# Side-chain substitutions in a minibinder against a Paenibacillaceae adenylate cyclase

The target is a protein annotated as an adenylate cyclase from Paenibacillaceae, and this sequence may be just one domain of it. The site spans strands and neighboring loops, mixing acidic, polar and hydrophobic side chains.

Target sequence: MSIPIEAPKIPQQLEQLKEPLYSLQAKDEFSRVQIQQLTIDRQEAQRVSFEKTIFEKVDIIESHLAEIELTDVIFDQCDLSNIPFPHSFVHRTEFRQCKLIGTDFAQSRLQNVRFIDCVADYSVFRFSNFKNVSFEHCSLIGADYCSSTFKSVMFDHCQLDTAMMSGTSLQEVDLSTCDFTSLQIEIEDLRGCIISPYQASSFVGLMGLVIKS

Starting 70-residue binder: MESREELLREGEKLFDEAIRILKEEGVEFSERTEERARRVFMKQIEKGRFRTIEGIKKFLPRIVKYFFLR

Here is the predicted structure of the unmutated complex.
């Protein structure tokens, strides 16, 4: 099953940023740039904006980029692990083959976003709004989606073991292609969730049943 | 149940052992990659993600896979 997700709208001609980004200031804006094979290190800035931008093989380390705004952006083979992006706005953005371990998107809005072949164990999405978002072939072990709103969210062949989803309705969300032994979730949130027969045992404990192994 | 300080100490010992094993097996990686993987691994322990060493032992092989193997 697929959902309609608008792809990033990036022009053919992009300015190549050749120097490290080493003095980000609050509300800095970048448009129509390509950033390749460099490290963004020890930057603290709020409301930095990137639009129509490609990041390729970029690492962001030891940085705090709250309220980042991303519109028409591609991250390809980037490592954003442990970076806080709370209160972010992410629109028409793709994360391709990225490391997002422990990356923090709490209290963010994601619309028309694809995560493809990413490793995002222990990533944080709590208190976020999702609209037309997909996670495709991703590892999301222990990922935190608590108290979020899903409007047309797809999980396709993802590892979701121990993912946290309490307070997030999974109505019409199809988990049947995903792998997990347990999810942290409330029985009310499961109403209308689609599962495979092999996944049913993962939820019977919510009813107080004990499965003899 | 171990304290956070104990989990950090034991976690780093496990990471060091994994690096030693990788080098003995001929896996090539840069010092930068090793340091990056260490920082990512240790940060999740620092954040209190794991309440026991057993959870850390399950996490470490995934870090090894993500940073050092294909």
């Amino acid at each position: 099953m697929s959902i309609p997700i608008e792809a990033p709208k990036i022009p053919q001609q992009l300015e190549q940023l050749k120097e490290p980004l080493y003095s980000l200031q609050a509300k800095d804006e970048f448009s129509r740039v390509q950033i390749q094979q460099l490290t963004i290190d020890r930057q603290e800035a709020q409301r930095v904006s990137f639009e129509k931008t490609i990041f390729e093989k970029v690492d962001i380390i030891e940085s705090h980029l709250a309220e980042i705004e991303l519109t028409d952006v591609i991250f390809d083979q980037c490592d954003l692990s442990n970076i806080p992006f709370p209160h972010s706005f992410v629109h028409r953005t793709e994360f391709r083959q990225c490391k997002l371990i422990g990356t923090d998107f709490a209290q963010s809005r994601l619309q028309n976003v694809r995560f493809i072949d990413c490793v995002a164990d222990y990533s944080v999405f709590r208190f976020s709004n999702f609209k037309n978002v997909s996670f495709e072939h991703c590892s999301l072990i222990g990922a935190d989606y608590c108290s979020s709103t899903f409007k047309s969210v797809m999980f396709d062949h993802c590892q979701l073991d121990t993912a946290m989803m309490s307070g997030t309705s999974l109505q019409e969300v199809d988990l049947s292609t995903c792998d997990f032994t347990s999810l942290q979730i409330e029985i009310e949130d499961l109403r209308g969730c689609i599962i495979s027969p092999y996944q049913a045992s993962s939820f019977v404990g919510l009813m107080g049943l004990v499965i003899k192994s | 149940m171990e304290s956070r300080e104990e989990l950090l100490r034991e976690g780093e010992k496990l990471f060091d052992e994994a690096i030693r094993i990788l080098k003995e097996e001929g896996v090539e990686f840069s010092e930068r990659t090793e340091e990056r993987a260490r920082r990512v691994f240790m940060k999740q322990i620092e954040k209190g993600r794991f309440r026991t060493i057993e959870g850390i032992k399950k996490f470490l092989p995934r870090i090894v896979k993500y940073f050092f193997l294909r």

The binder's second helix meets target Thr39, Asp59, Ile61, Glu62, Asp79, Ser81, Asn82 and Ile101. Its third helix and the preceding loop cover target Lys99, Ile101, Val119, Asp121, Tyr122, Ser139 and Ile141.

All structures here are models, and every verdict on binding is a prediction from the modeled interface, not a measurement. Each mutant is built on and compared with the working design, the best so far. Substitutions are always in the binder.

## 1. Arg32→Tyr and Phe67→Tyr

The calculation favors this pair, which becomes the working design. On helix 2, Arg32 had a hydrogen bond to target Thr39 and a salt bridge to Asp59; Tyr32 hydrogen-bonds to that aspartate instead. On helix 3, Tyr67 keeps phenylalanine's contact with target Lys99 while also touching and hydrogen-bonding to Asp79. Adding a donor beside a carboxylate plausibly helps, though neither substitution is tested alone.

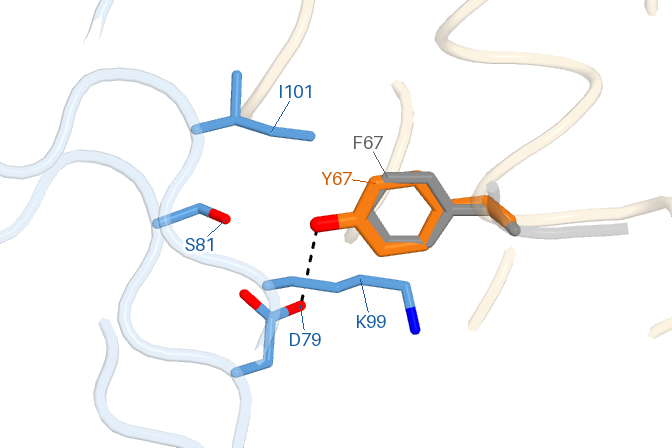
Phe67→Tyr near target Asp79 and Lys99, with the old side chain gray, the new one orange and target residues blue. Here and below, any dashes link polar atoms that lie close in one sampled model; the text goes by what most predictions agree on, which may be fewer bonds.

## 2. Arg36→Lys and Tyr67→Glu

This mutant is strongly disfavored. Arg36, on helix 2, lies against target Ile61, salt-bridges to Asp79 and hydrogen-bonds to the backbone of Ile60 and Asp79. Lysine keeps the Ile61 contact and pairs with both Asp59 and Asp79, but loses the backbone bonds. Glu67 gains a salt bridge to target Lys99 while bringing negative charge close to Asp79. Either change could be costly.

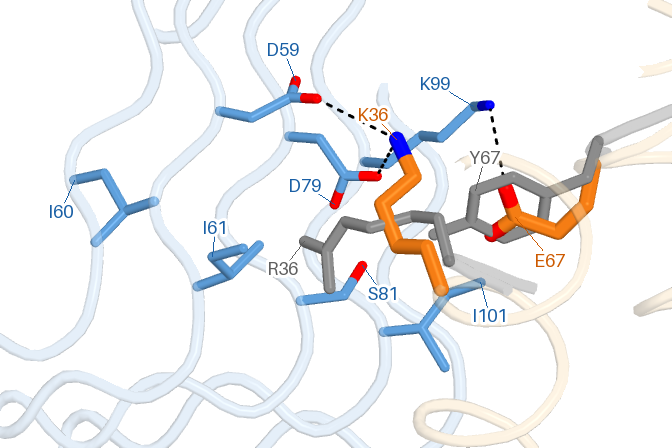
Arg36→Lys and Tyr67→Glu among target Asp59, Ile60, Ile61, Asp79 and Lys99.

## 3. Tyr32→Glu and Gln44→Ala

The calculation disfavors these substitutions. Glu32 loses the hydrogen bond to target Asp59, a poor partner for another carboxylate, and only grazes Thr39. Ala44, on helix 2, cannot reproduce glutamine's hydrogen bond to target Asn82. Both losses may contribute.

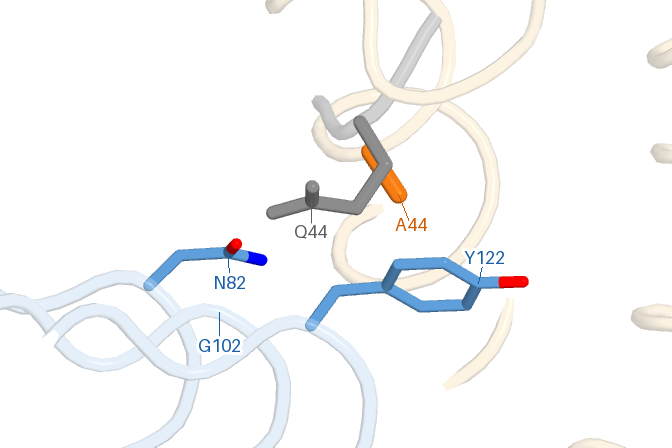
Gln44→Ala near target Asn82, Gly102 and Tyr122.

## 4. Tyr67→Glu

On its own, this substitution is strongly disfavored, so it could account for mutant 2. The salt bridge to target Lys99 apparently cannot repay losing the ring and its hydrogen bond while placing like charge beside Asp79. Neighboring binder Tyr66 also loses its hold on target Ile101 and Asp121, although its backbone gains a bond to Lys99.

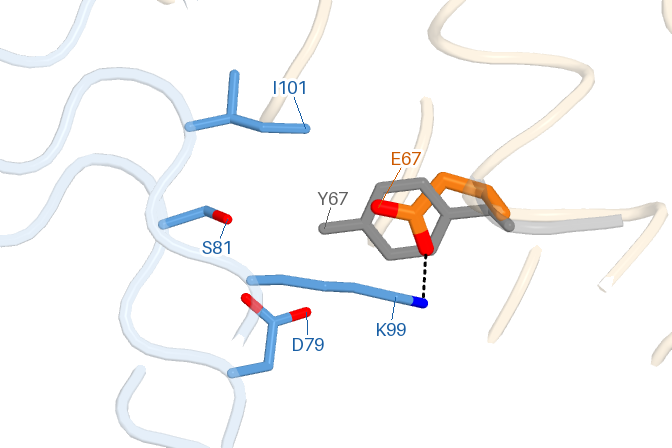
Tyr67→Glu beside target Asp79, Ser81, Lys99 and Ile101.

## 5. Tyr32→Arg and Tyr66→Phe

This combination is disfavored by the calculation. Arg32 recovers its original contacts with target Thr39 and Asp59. Tyr66 had rested against target Ile101, Val119 and Asp121, hydrogen-bonding to Asp121 and Ser139; phenylalanine retains only the Val119 contact. The hydroxyl probably helps seat the ring, but the reversion at 32 may share the cost.

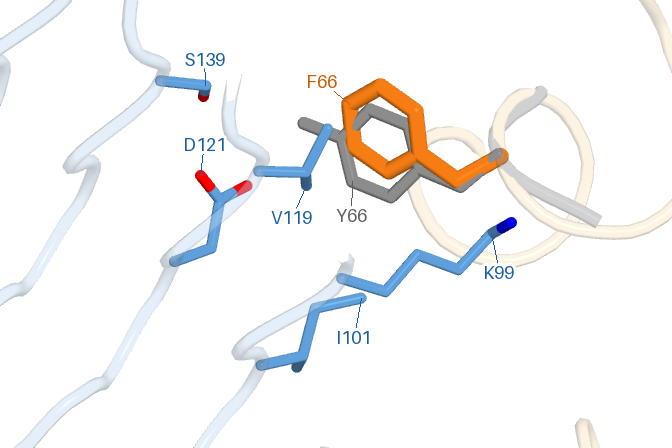
Tyr66→Phe near target Ile101, Val119, Asp121 and Ser139.

## 6. Phe59→His and Tyr67→Gly

The calculation weighs heavily against this mutant and cannot place it reliably. Binder Phe59, on helix 3, had covered target Ile101 and Tyr122, a surface likely to suit polar histidine less well. Glycine removes the side chain that met target Asp79 and Lys99 and may loosen the helix. Their effects cannot be separated.

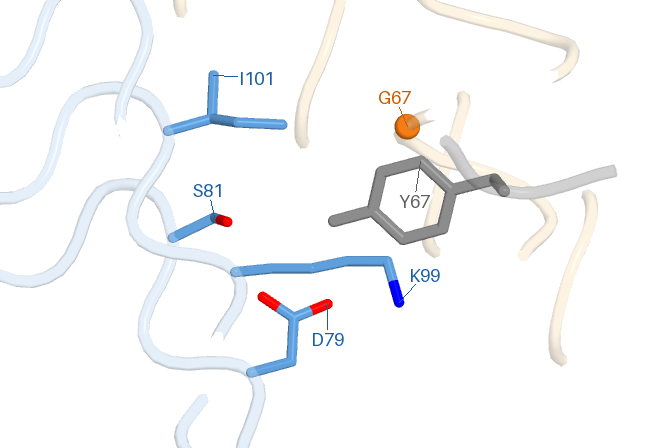
Tyr67→Gly, with the mutant laid onto the earlier pose, near target Asp79 and Lys99.

## 7. Lys43→Arg

The calculation is essentially indifferent, and lysine stays. Both long, positive side chains reach from helix 2 to lie against target Asn82, and arginine adds no new interaction.

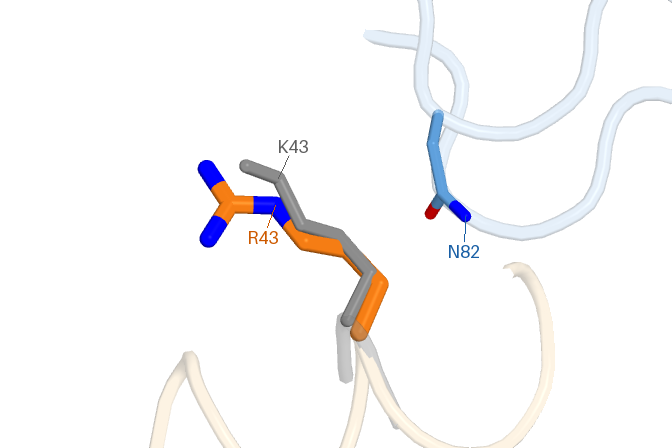
Lys43→Arg beside target Asn82.

## 8. Arg49→Gln and Arg62→Val

This pair is neither favored nor disfavored, and is not kept. In the loop, Gln49 preserves the contact with target Tyr122. On helix 3, Val62 only brushes the surface, giving up arginine's salt bridge to target Asp121, hydrogen bond to Tyr122 and contact with Ile141. Binder Tyr66 loses contacts too. The contacts do not explain why this costs so little.

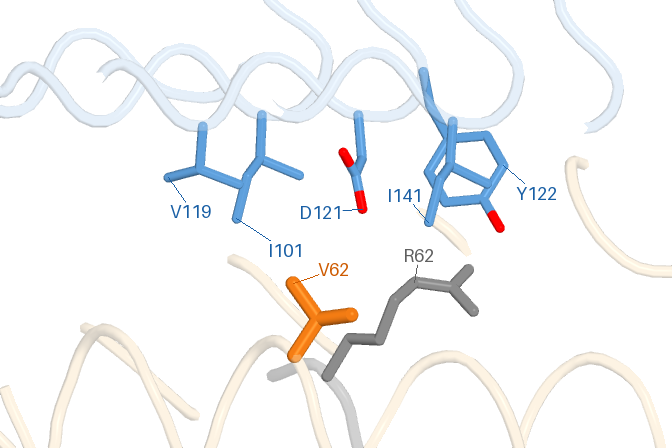
Arg62→Val near target Ile101, Val119, Asp121, Tyr122 and Ile141.

## 9. Arg36→Tyr

Tyrosine here is strongly disfavored, and the docking becomes uncertain. A neutral, rigid ring cannot form the salt bridge to target Asp79 and is unlikely to reach the same backbone carbonyls. This suggests that arginine anchors helix 2.

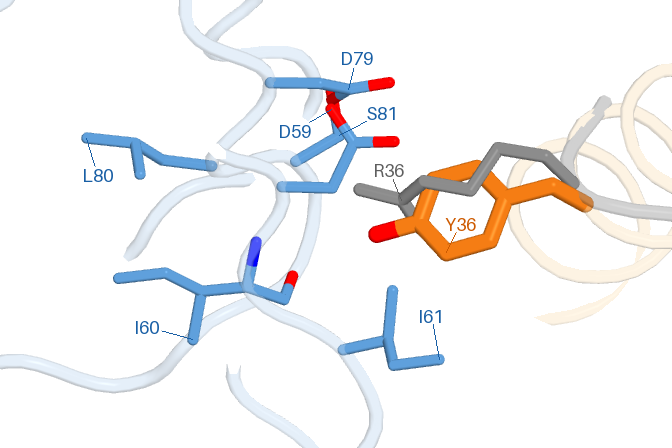
Arg36→Tyr, with the mutant laid onto the earlier pose, near target Ile60, Ile61 and Asp79.

## 10. Lys43→Glu

The calculation strongly disfavors the charge reversal and finds no dependable binding mode. Lysine's contact with target Asn82 hardly explains so large an effect. Since arginine is tolerated, repulsion from the acidic surface, perhaps target Glu62, is a reasonable inference.

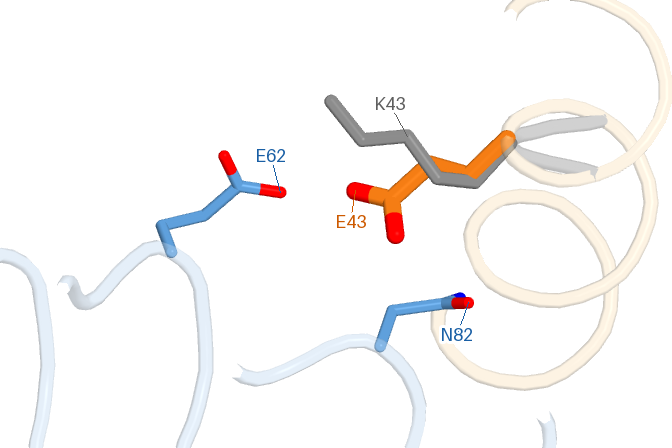
Lys43→Glu, with the mutant laid onto the earlier pose, near target Glu62 and Asn82.

## 11. Tyr67→Ile

Isoleucine is heavily disfavored. It makes no lasting contact where tyrosine met target Asp79 and Lys99. Other contacts rearrange, with binder Arg36 losing its bond to the target Ile60 backbone and binder Tyr66 its bond to Asp121. Hydrophobicity alone seems insufficient without the ring's reach.

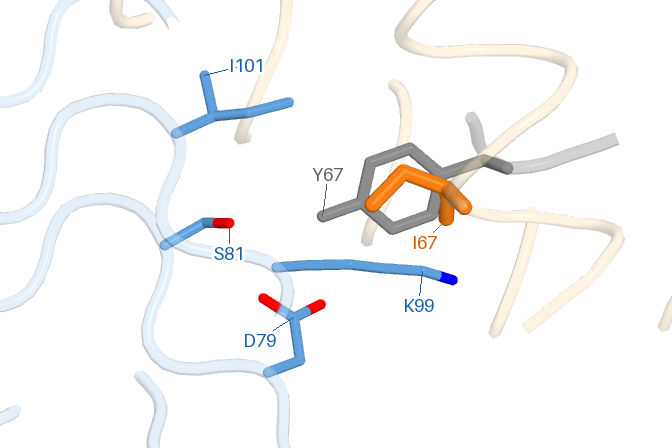
Tyr67→Ile near target Asp79, Ser81, Lys99 and Ile101.

## 12. Lys23→Arg

The prediction is about unchanged, so lysine remains. Neither side chain engages the target from this position on helix 1, and the few contact shifts elsewhere have no evident net effect.

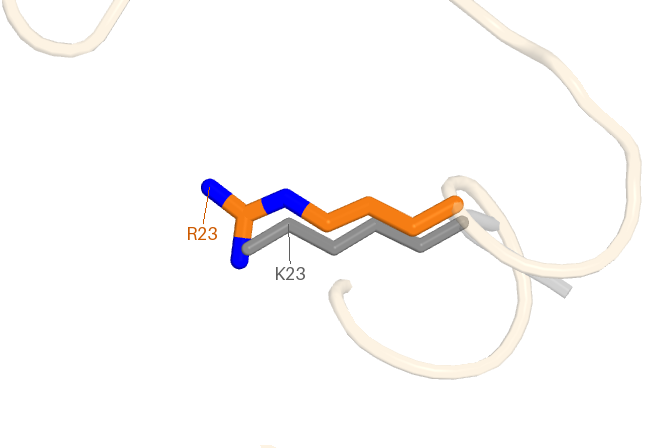
Lys23→Arg, with no target residue close enough to draw.

## 13. Val40→Met and Tyr66→Phe

These substitutions are strongly disfavored, leaving no trustworthy pose. Val40, on helix 2, had nestled against target Ser81 and Ile101, with a backbone hydrogen bond to Asn82. Longer methionine may crowd that spot, while Phe66 lacks the hydroxyl for target Asp121 and Ser139. Neither can be blamed alone.

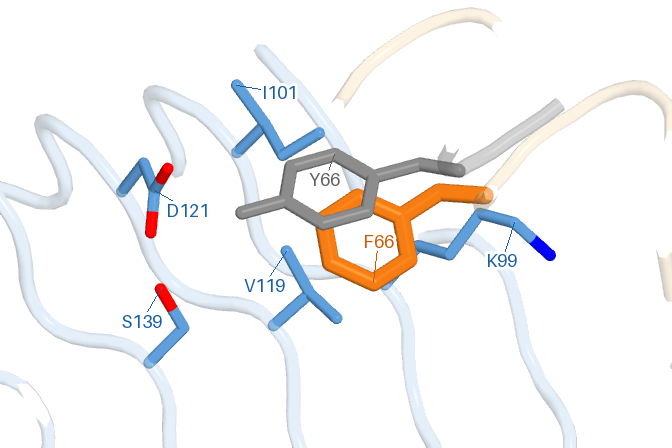
Tyr66→Phe near target Lys99, Ile101, Val119, Asp121 and Ser139.

## 14. Pro61→Ala

Alanine is favored by the calculation and enters the working design. Neither residue holds a contact with the target, so the interface offers no direct explanation. Proline lacks the amide hydrogen for helical bonding, and alanine may steady helix 3, which carries binder Phe59, Tyr66 and Tyr67.

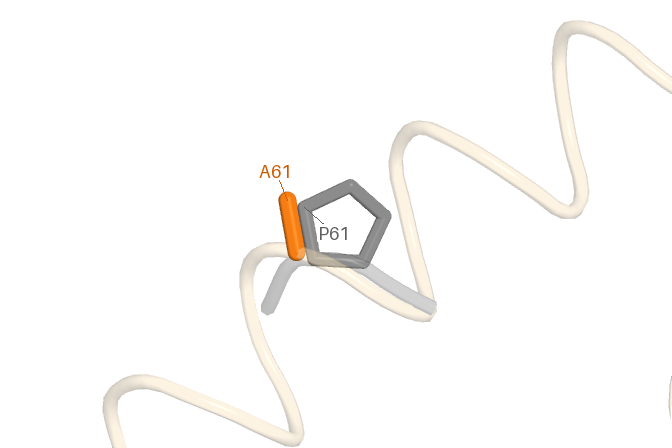
Pro61→Ala, with no target residue close enough to draw.

## 15. Glu2→Tyr

The calculation has no real preference, and glutamate is retained. This position in the N-terminal loop engages the target with neither side chain.

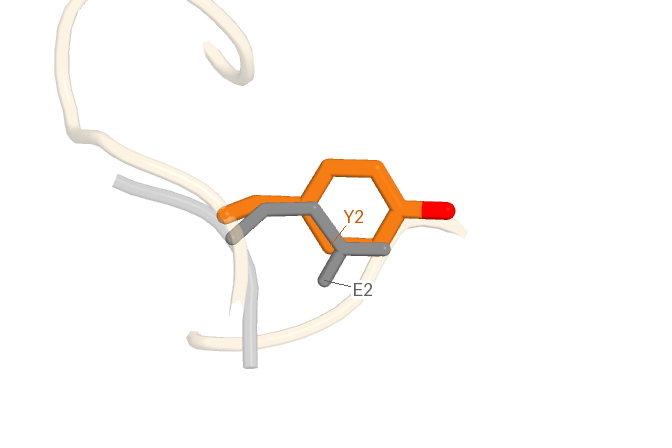
Glu2→Tyr, with no target residue close enough to draw.

## 16. Lys58→Phe and Arg62→Ile

The mutant comes out roughly level and is not carried forward. On helix 3, Phe58 reaches target Ile141, which lysine did not. Ile62 touches target Asp121 but forfeits arginine's salt bridge and other contacts. Binder Tyr66 loses contacts, while Arg36, Arg49 and Tyr67 gain hydrogen bonds. Gains may offset losses, though mutant 8 already suggests that Arg62 is replaceable.

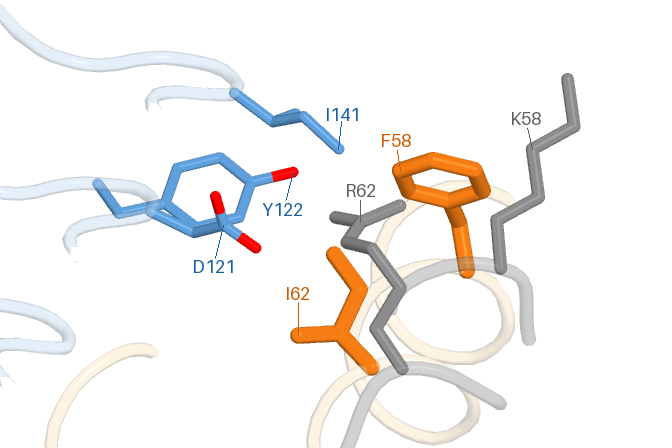
Lys58→Phe and Arg62→Ile near target Asp121, Tyr122 and Ile141.

## 17. Tyr32→Asn and Arg36→Val

This pair is strongly disfavored, and the binder docks differently. Asn32 loses the bond to target Asp59. Val36 abandons target Ile60, Ile61 and Asp79 and merely skims Tyr122. Losing arginine is a likely cause, given mutant 9, but shortening residue 32 may contribute.

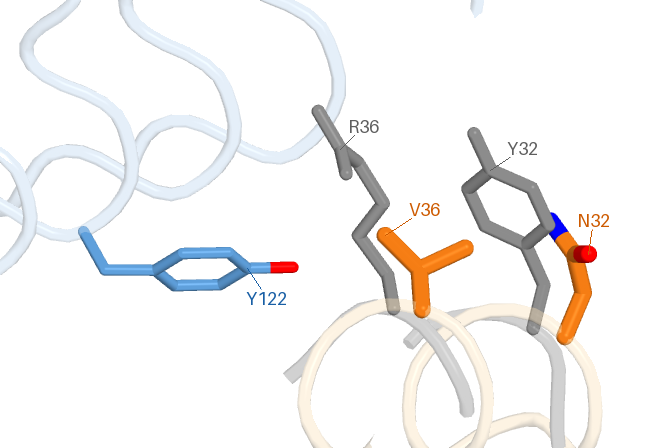
Arg36→Val and Tyr32→Asn, with the old binder laid onto the new pose, near target Tyr122.

## What this target wants from a binder

The best design carries Arg32→Tyr, Phe67→Tyr and Pro61→Ala. The calculation strongly favors it over the start and models its interface confidently.

Final sequence: MESREELLREGEKLFDEAIRILKEEGVEFSEYTEERARRVFMKQIEKGRFRTIEGIKKFLARIVKYYFLR

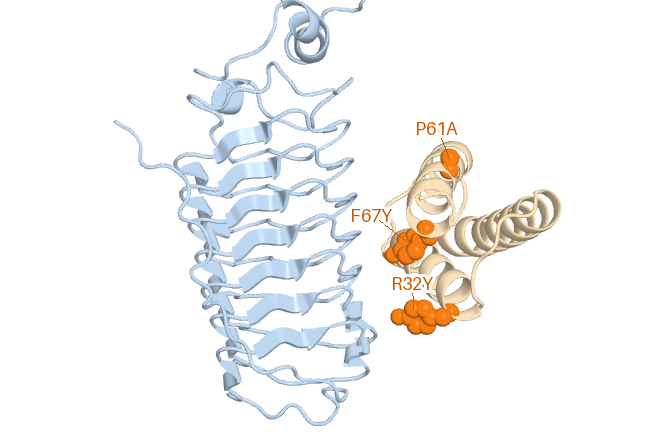
The final complex, with the target pale blue, the binder pale orange and side chains that differ from the start as orange spheres.

On helix 2, the predictions favor donors and positive charge facing the target's acids: Arg36 for Asp79 and the nearby backbone, Tyr32 for Asp59, and lysine or arginine at 43. Binder Arg39 pairs with target Glu62 but was never varied. Compact Val40, against target Ser81 and Ile101, and polar Gln44, bonded to Asn82, look worth keeping, though each was changed only alongside another residue.

On helix 3, they favor aromatic rings and alanine over proline at 61. Tyr67 meets target Asp79 and Lys99. Tyr66 bonds to target Asp121 and Ser139, and Phe59 covers Ile101 and Tyr122, although both rest on paired substitutions. Loop residue Phe50 also touches target Tyr122 and is untested. Binder positions 2, 23, 49, 58 and 62 appear more tolerant.

The predictions argue against glutamate at 43 or 67, against trading the ring at 67 for isoleucine, and against giving up arginine at 36.